The target was an N-acetyltransferase domain-containing protein from Actinomycetota, and the sequence used may represent a single domain of it.

Target sequence: MSLARPAVPADAAELVRLRKVMLDSHRGPDPDISWQPGAERSLRERLTGPGGDLMACVVDRPGLPGGLAACAVGTIEYRLGSPGNPTGTSGYVFSVATDPDLRRRGYSRACVEALLDWYRTRGVRRVDLRASREGEPLYASLGFVRTPDPSMRLTLSLTS

Starting design, an 88-residue minibinder: MKEETKKAIEELIDLLKKGDEKSAEEALKIFVKIARAAGSKKEVVEIYIEVNRQMSLVFGDDEPSLDQNDNIHKFYKEQYKAYKEIMK

This is the structural model for those sequences.
């Protein structure tokens, strides 16, 4: 029996709250919350159900209607096909978070397992993520392996 | 925010882009310098928020790398420690 359920649009505010929990755990608390209303609105629009290209799986917080204990978010993206992945589809998992007072209860695992089940029903076999130091043991236990090449990023300048 | 402070933040971000430990240490020194020179605690908060905003834009919001040489992750932690000390 899975502890996790698919998120609904009403969960958007709590998903954004949990994203800040995750970011703050890696960066230190940041008093700027000005980004949250836009993020919440965008997420409500993208939580369109199992046929969409974004899914969040969540665990409800015990004893608090409407509150969440944990979440994991995933997207589906399309690239060119290859011999190992002819359709070119792949998933990306991110925003894996559990409230600090509710950790060590298997909640993050339940959320990620539910996302992986969703990917299976969508026919998505390749699933990527960036693992934190704290998260790698969980992801390894689920079958994730480190890729051989580093991730790289370019941010284009918007100076004017 | 003062124009000279904005330029210092740009320099700080440029240092972090180099990817080496020495440059990240210098970036932290810039943060400490401009935060300690701020005229109020409100300005220190504004500097801290703006550095974090620029780092989010440039380096992303995904979970930090598992690489123990991840100078971005280290910078975040050290910046917060310095910020707390300055705000005391």
């Amino acid at each position: 029996m899975s502890l996790a359920r698919p998120a609904v649009p009403a969960d958007a505010a709590e998903l954004v709250r949990l994203r800040k929990v995750m970011l703050d755990s890696h960066r230190g608390p940041d008093p700027d919350i000005s980004w949250q209303p836009g993020a919440e609105r965008s997420l409500r629009e993208r939580l369109t159900g199992p046929g969409g290209d974004l899914m969040a799986c969540v665990v409800d917080r015990p004893g608090l209607p409407g509150g969440l204990a944990a979440c994991a978010v995933g997207t589906i993206e399309y690239r060119l096909g290859s011999p190992g992945n002819p359709t070119g589809t792949s998933g990306y998992v991110f925003s894996v978070a559990t409230d600090p007072d509710l950790r060590r209860r298997g909640y993050s695992r339940a959320c990620v397992e539910a996302l992986l089940d969703w990917y299976r029903t969508r026919g998505v076999r390749r699933v990527d993520l960036r693992a934190s130091r704290e998260g790698e043991p969980l992801y390894a236990s689920l079958g994730f392996v480190r890729t051989p090449d580093p991730s790289m990023r370019l941010t284009l300048s918007l100076t004017s | 925010m003062k124009e000279e402070t904005k330029k210092a933040i740009e320099e700080l971000i440029d240092l972090l882009k180099k990817g080496d430990e020495k440059s990240a240490e210098e970036a932290l020194k810039i943060f400490v310098k401009i935060a300690r020179a701020a005229g109020s605690k409100k300005e220190v908060v504004e500097i801290y928020i703006e550095v974090n905003r620029q780092m989010s834009l440039v380096f992303g919001d995904d979970e930090p790398s598992l690489d123990q040489n991840d100078n971005i992750h280290k910078f975040y932690k050290e910046q917060y420690k310095a910020y707390k000390e300055i705000m005391k």

The site on the target comprised a helix bearing His26 and Arg27, the following loop from Gly28 to Asp32, a stretch from Arg130 to Glu134, and Arg153 and Thr155. The binder faced this largely polar surface with helices 3, 4 and 5 and the loop before helix 4. All structures and outcomes described here came from computational predictions of the complex, and none was measured.

The first variant combined N52W in helix 3 with L66N in helix 4 and ranked far lower than the starting design. Binder Asn52 had hydrogen-bonded to target Asp30, while Leu66 had rested against target Ala131 to Arg133, Glu136 and Arg146. The variant could not be placed reliably on the target, so its contacts were unknown, and either change could have been responsible.

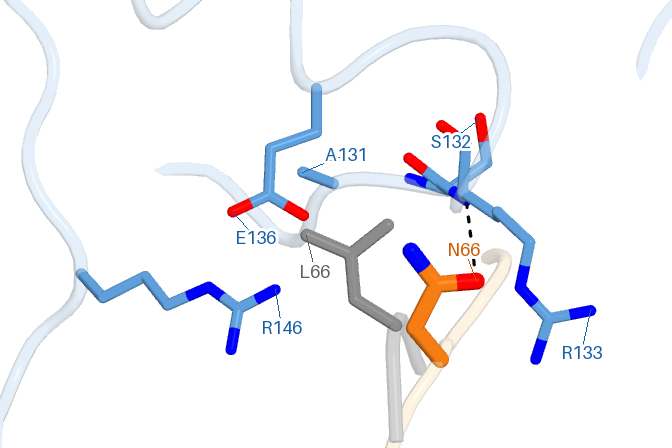
L66N, with the old side chain in gray, the new one in orange, and target Ala131 to Arg133, Glu136 and Arg146 in blue. Dashes in these pictures mark polar contacts in a single prediction; only those that persist from model to model count as bonds in the text.

N52G with Y80F also ranked far lower. Glycine removed the amide that had bonded to target Asp30 and may have weakened helix 3. Phenylalanine kept the helix 5 ring that had lain against target Gly28 and Pro29, but lacked its hydroxyl. Again, no dependable binding mode emerged.

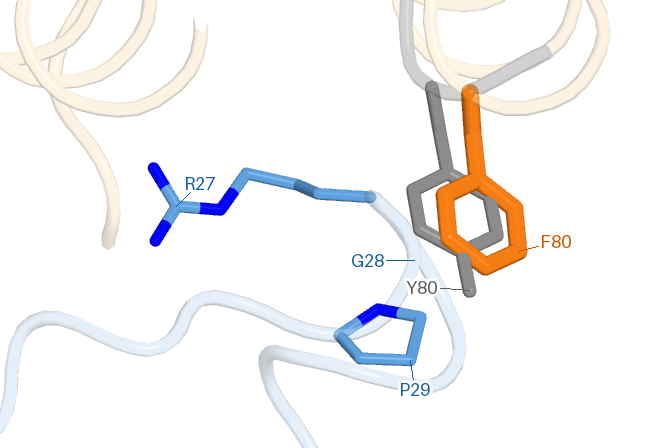
Y80F beside target Arg27, Gly28 and Pro29.

Pairing E63I with Y76A lowered the rank sharply. In helix 4, Glu63 had hydrogen-bonded to the backbone of target Ser132, and in helix 5, Tyr76 had leaned on target Arg27. An isoleucine side chain cannot form that bond and alanine offers little surface, but the predicted placement was too uncertain to confirm either explanation.

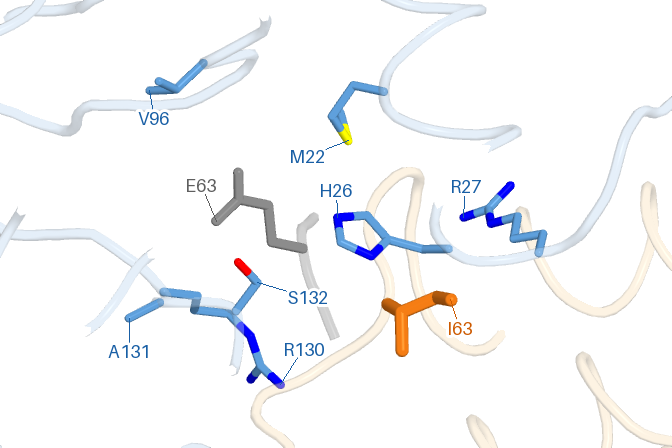
E63I, with the variant laid onto the earlier design's pose, near target Met22, His26, Arg130 and Ser132.

A variant carrying L66I and H73K ranked about level with the starting design. Ile66 only grazed the target patch that leucine had covered. In helix 5, Lys73 exchanged the histidine's contact with target His26 for a salt bridge to target Glu134. Binder Asp62 gained a salt bridge to target Arg19, while binder Asp61 lost one to target Arg27. Gains and losses may have cancelled, and neither change was kept.

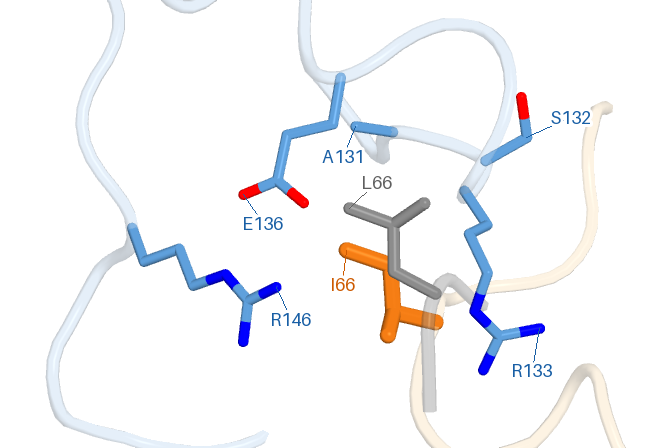
L66I with target Ala131 to Arg133, Glu136 and Arg146.

The single change Q79K ranked higher, and this variant became the current lead. Neither glutamine nor lysine at this helix 5 position touched the target consistently, so the contacts did not explain the gain. An effect on the binder's own helix or overall charge was possible.

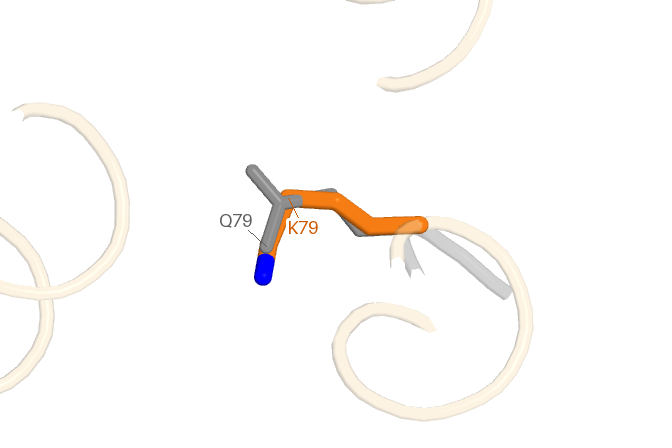
Q79K, with no target residue close enough to be drawn.

Adding Y48S and Y83F gave a variant that ranked lower than the current lead. In helix 3, Tyr48 had hydrogen-bonded to the backbone of target Pro29 and lain against Pro31, whereas serine made no lasting contact. In helix 5, Phe83 lost the tyrosine's marginal contact with target Pro31. The backbone bond from binder Gly60 to target Arg27 also disappeared. Aromatic rings pair well with proline, making Tyr48 the likelier loss, although the changes were not separated.

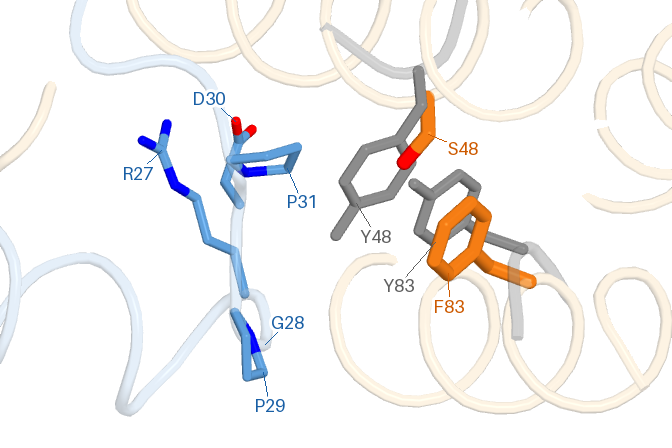
Y48S and Y83F alongside target Arg27 to Pro31.

P64A and D67E, both in helix 4, together ranked higher and were carried forward with Q79K in the current lead. Pro64 had touched target His26 and Ser132, whereas Ala64 sat against target Arg130. Asp67 had lacked a stable partner, but Glu67 lay against target His26, Ser132 and Arg133 and hydrogen-bonded to the backbone of Arg133 and Glu134. Its own backbone also bonded to target Arg133.

The surrounding interface shifted too: binder Glu63 gained a hydrogen bond to target His26, though it approached the like charge of target Glu134, and binder Leu66 now lay against target Met22, Leu23, His26 and Arg27. Glutamate's extra methylene plausibly let it reach backbone amides at the start of a target helix, while removing proline may have let helix 4 settle differently. Neither change could be credited alone.

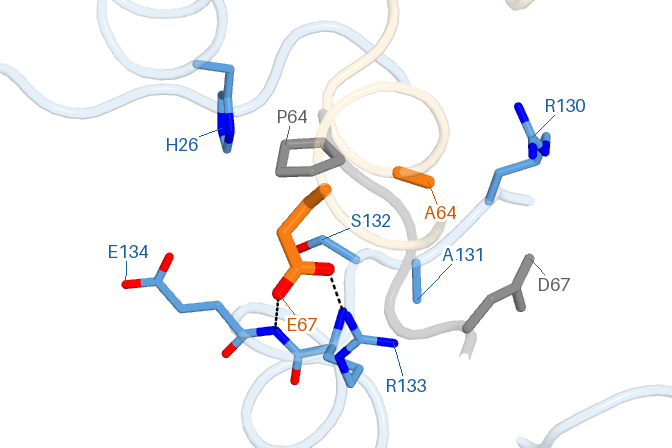
D67E and P64A, with the old binder laid onto the new pose, near target His26 and Arg130 to Glu134.

The rank was essentially unchanged by E25K with I49V, and the pair was not retained. Position 25, in helix 2, engaged the target with neither side chain. In helix 3, Val49 preserved the isoleucine's packing against target Pro31 and Asp32, suggesting that a smaller branched residue could cover this spot. Binder Gln68 stopped packing against target Ser132.

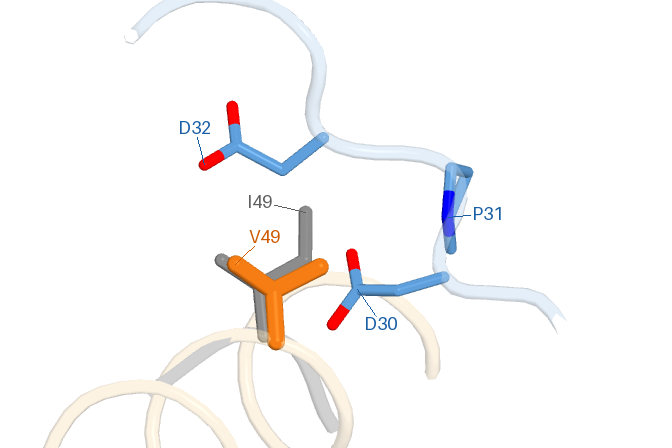
I49V next to target Asp30, Pro31 and Asp32.

When I49V was combined with E21K instead, the variant ranked lower. Val49 again met target Pro31 and Asp32, and position 21 in helix 2 had no persistent target contact before or after. Elsewhere, binder Tyr48 lost its packing against target Asp30, Ser56 its hydrogen bond to target Arg27, and Asp62 its salt bridge to target Arg130. The contrast with the preceding variant pointed to an indirect effect of E21K or of the combination.

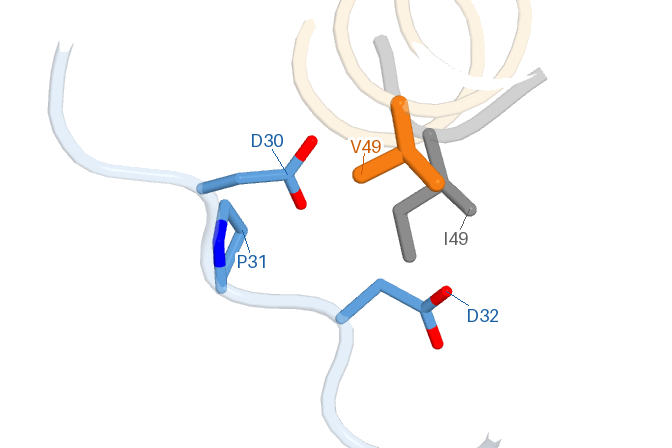
I49V and the target loop from Asp30 to Asp32.

R53K and M55A, both in helix 3, ranked on a par with the current lead and were not adopted. Lys53 maintained the arginine's salt bridge to target Asp32, so either positive side chain appeared adequate. Position 55 held no regular target contact as methionine or alanine.

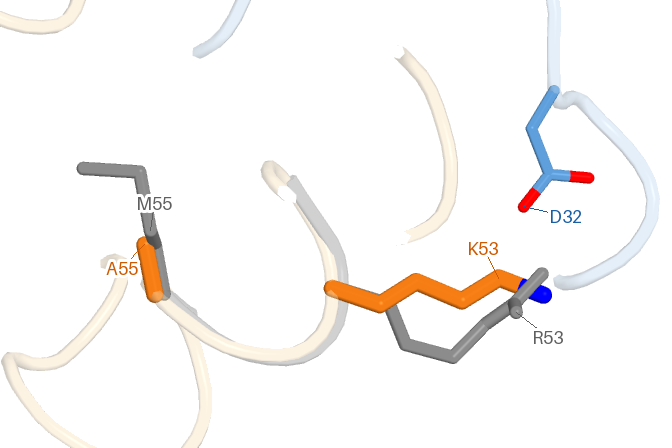
R53K and M55A, shown with target Asp32.

A lower rank followed from S65T with E67Q in helix 4. Thr65 retained the serine's hydrogen bond to target Arg130. Gln67 still bonded to the backbone of target Arg133 and Glu134 and made further contact with Glu134, but no longer packed against Ser132 or Arg133, and its own backbone bond to Arg133 was gone. Binder Leu66 also left target Leu23. A neutral amide may suit this helix end less than a carboxylate does, although threonine's branching could also have disturbed helix 4.

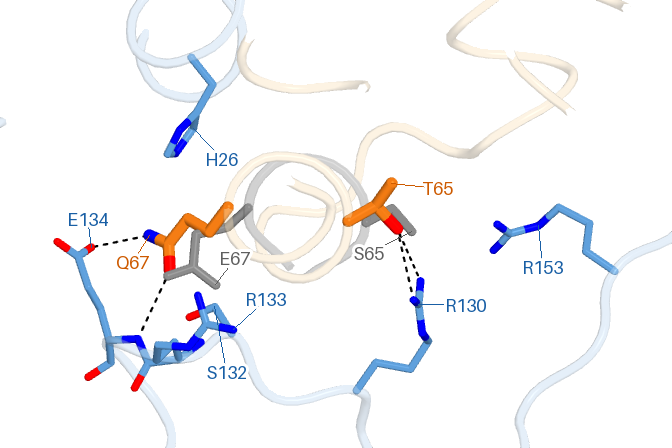
E67Q and S65T among target His26, Arg130, Ser132, Arg133 and Glu134.

The variant with L57N and K77R ranked far lower. In helix 3, Leu57 had packed against target Thr155, while Asn57 offered only a hydrogen bond from its backbone. In helix 5, Lys77 had bonded to the backbone of target Ser25 and rested on His26, but Arg77 merely brushed His26. Binder Asn52 and Ser56 lost contacts with target Arg27, although binder Asp61 gained a salt bridge to it. Lost packing at either changed position could have contributed.

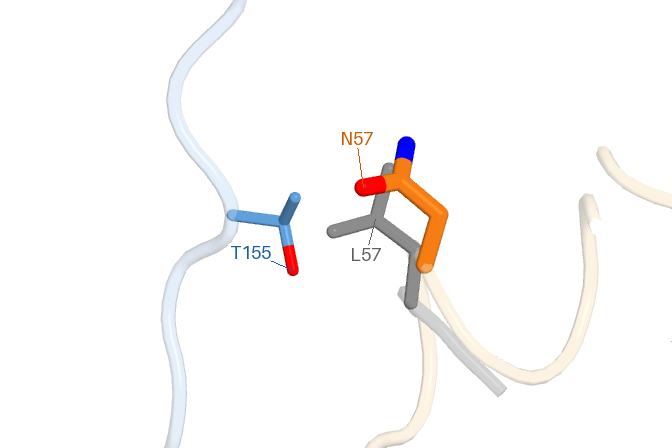
L57N beside target Thr155.

I49M with E63D likewise fell far lower in rank. Met49 still covered target Pro31 and Asp32. Glu63 had fitted against target Met22, His26 and Ser132 and bonded to His26, whereas Asp63 only skimmed target Arg130 to Ser132. Contacts around target Arg27 were rearranged, and binder Asp62 lost its salt bridge to target Arg130. Aspartate was probably too short, though a cost from methionine was not excluded.

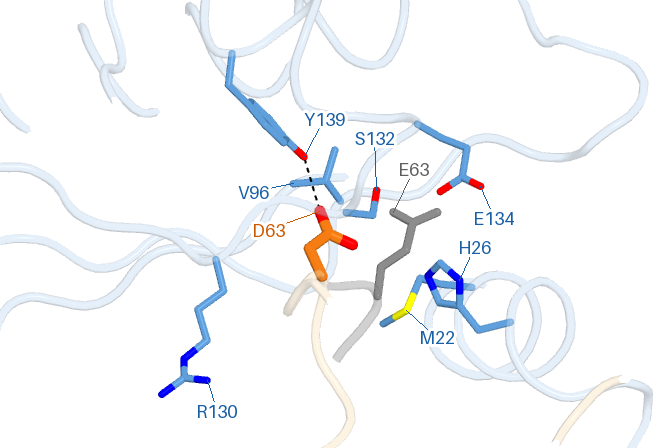
E63D amid target Met22, His26, Arg130, Ser132 and Glu134.

On its own, I49Y ranked far lower than the current lead. Tyr49 kept the contact with target Asp32 but lost that with Pro31, and binder Arg53 no longer formed its salt bridge to Asp32. Since isoleucine, valine and methionine had each touched both loop residues, the rigid ring seemed too bulky for this position.

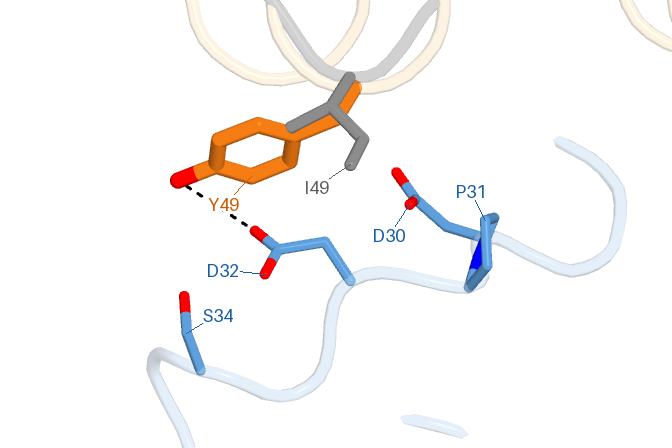
I49Y near target Asp30, Pro31, Asp32 and Ser34.

Combining Y48K with L57F produced a far lower rank. Lys48 preserved the hydrogen bond to the backbone of target Pro29 but not the ring's packing against Asp30 and Pro31. Phe57 still met target Thr155, while binder Glu63 lost its bond to target His26. Together with the Y48S variant, this suggested that the tyrosine ring mattered, although both replacements came with a second change.

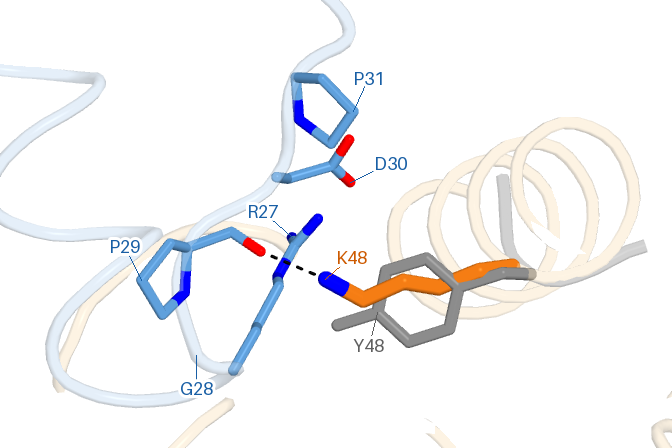
Y48K facing target Arg27 to Pro31.

The best design overall carried P64A, D67E and Q79K. It ranked far higher than the starting design, and its interface was predicted with confidence.

Final sequence: MKEETKKAIEELIDLLKKGDEKSAEEALKIFVKIARAAGSKKEVVEIYIEVNRQMSLVFGDDEASLEQNDNIHKFYKEKYKAYKEIMK

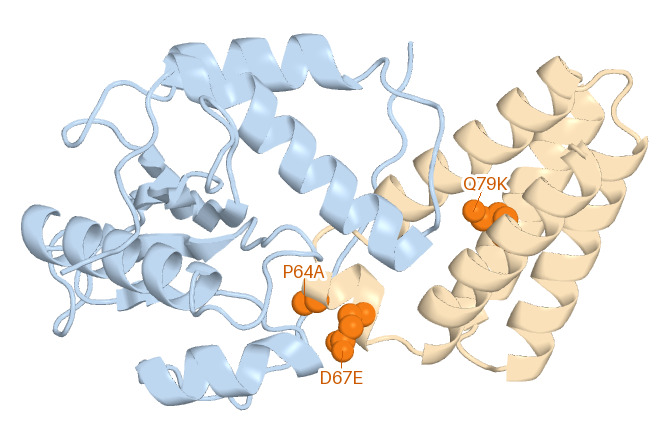
The final complex, with the target in pale blue, the binder in pale orange, and the side chains changed by P64A, D67E and Q79K as orange spheres.

For this target, the predictions favored a binder that held the proline-containing loop with helix 3. That meant tyrosine at 48 against target Pro29 to Pro31, a compact aliphatic residue at 49, asparagine at 52 for target Asp30, and a positive charge at 53 for target Asp32. Further along, binder Ser56 bonded to target Arg27 and Leu57 covered target Thr155. In helix 4, the favored arrangement placed long acidic side chains at 63 and 67, reaching target His26 and the backbone of Arg133 and Glu134, with alanine at 64, serine at 65 and leucine at 66. In helix 5, Tyr76, Lys77 and Tyr80 lined target Ser25 to Pro29, and lysine was preferred at 79 without an evident partner.

The clearest change to avoid was tyrosine at 49. Less certainly, because they were tested in pairs, the predictions disfavored removing the ring at 48 or 76, replacing Asn52 or Leu57, making Glu63 shorter or nonpolar, and neutralizing Glu67.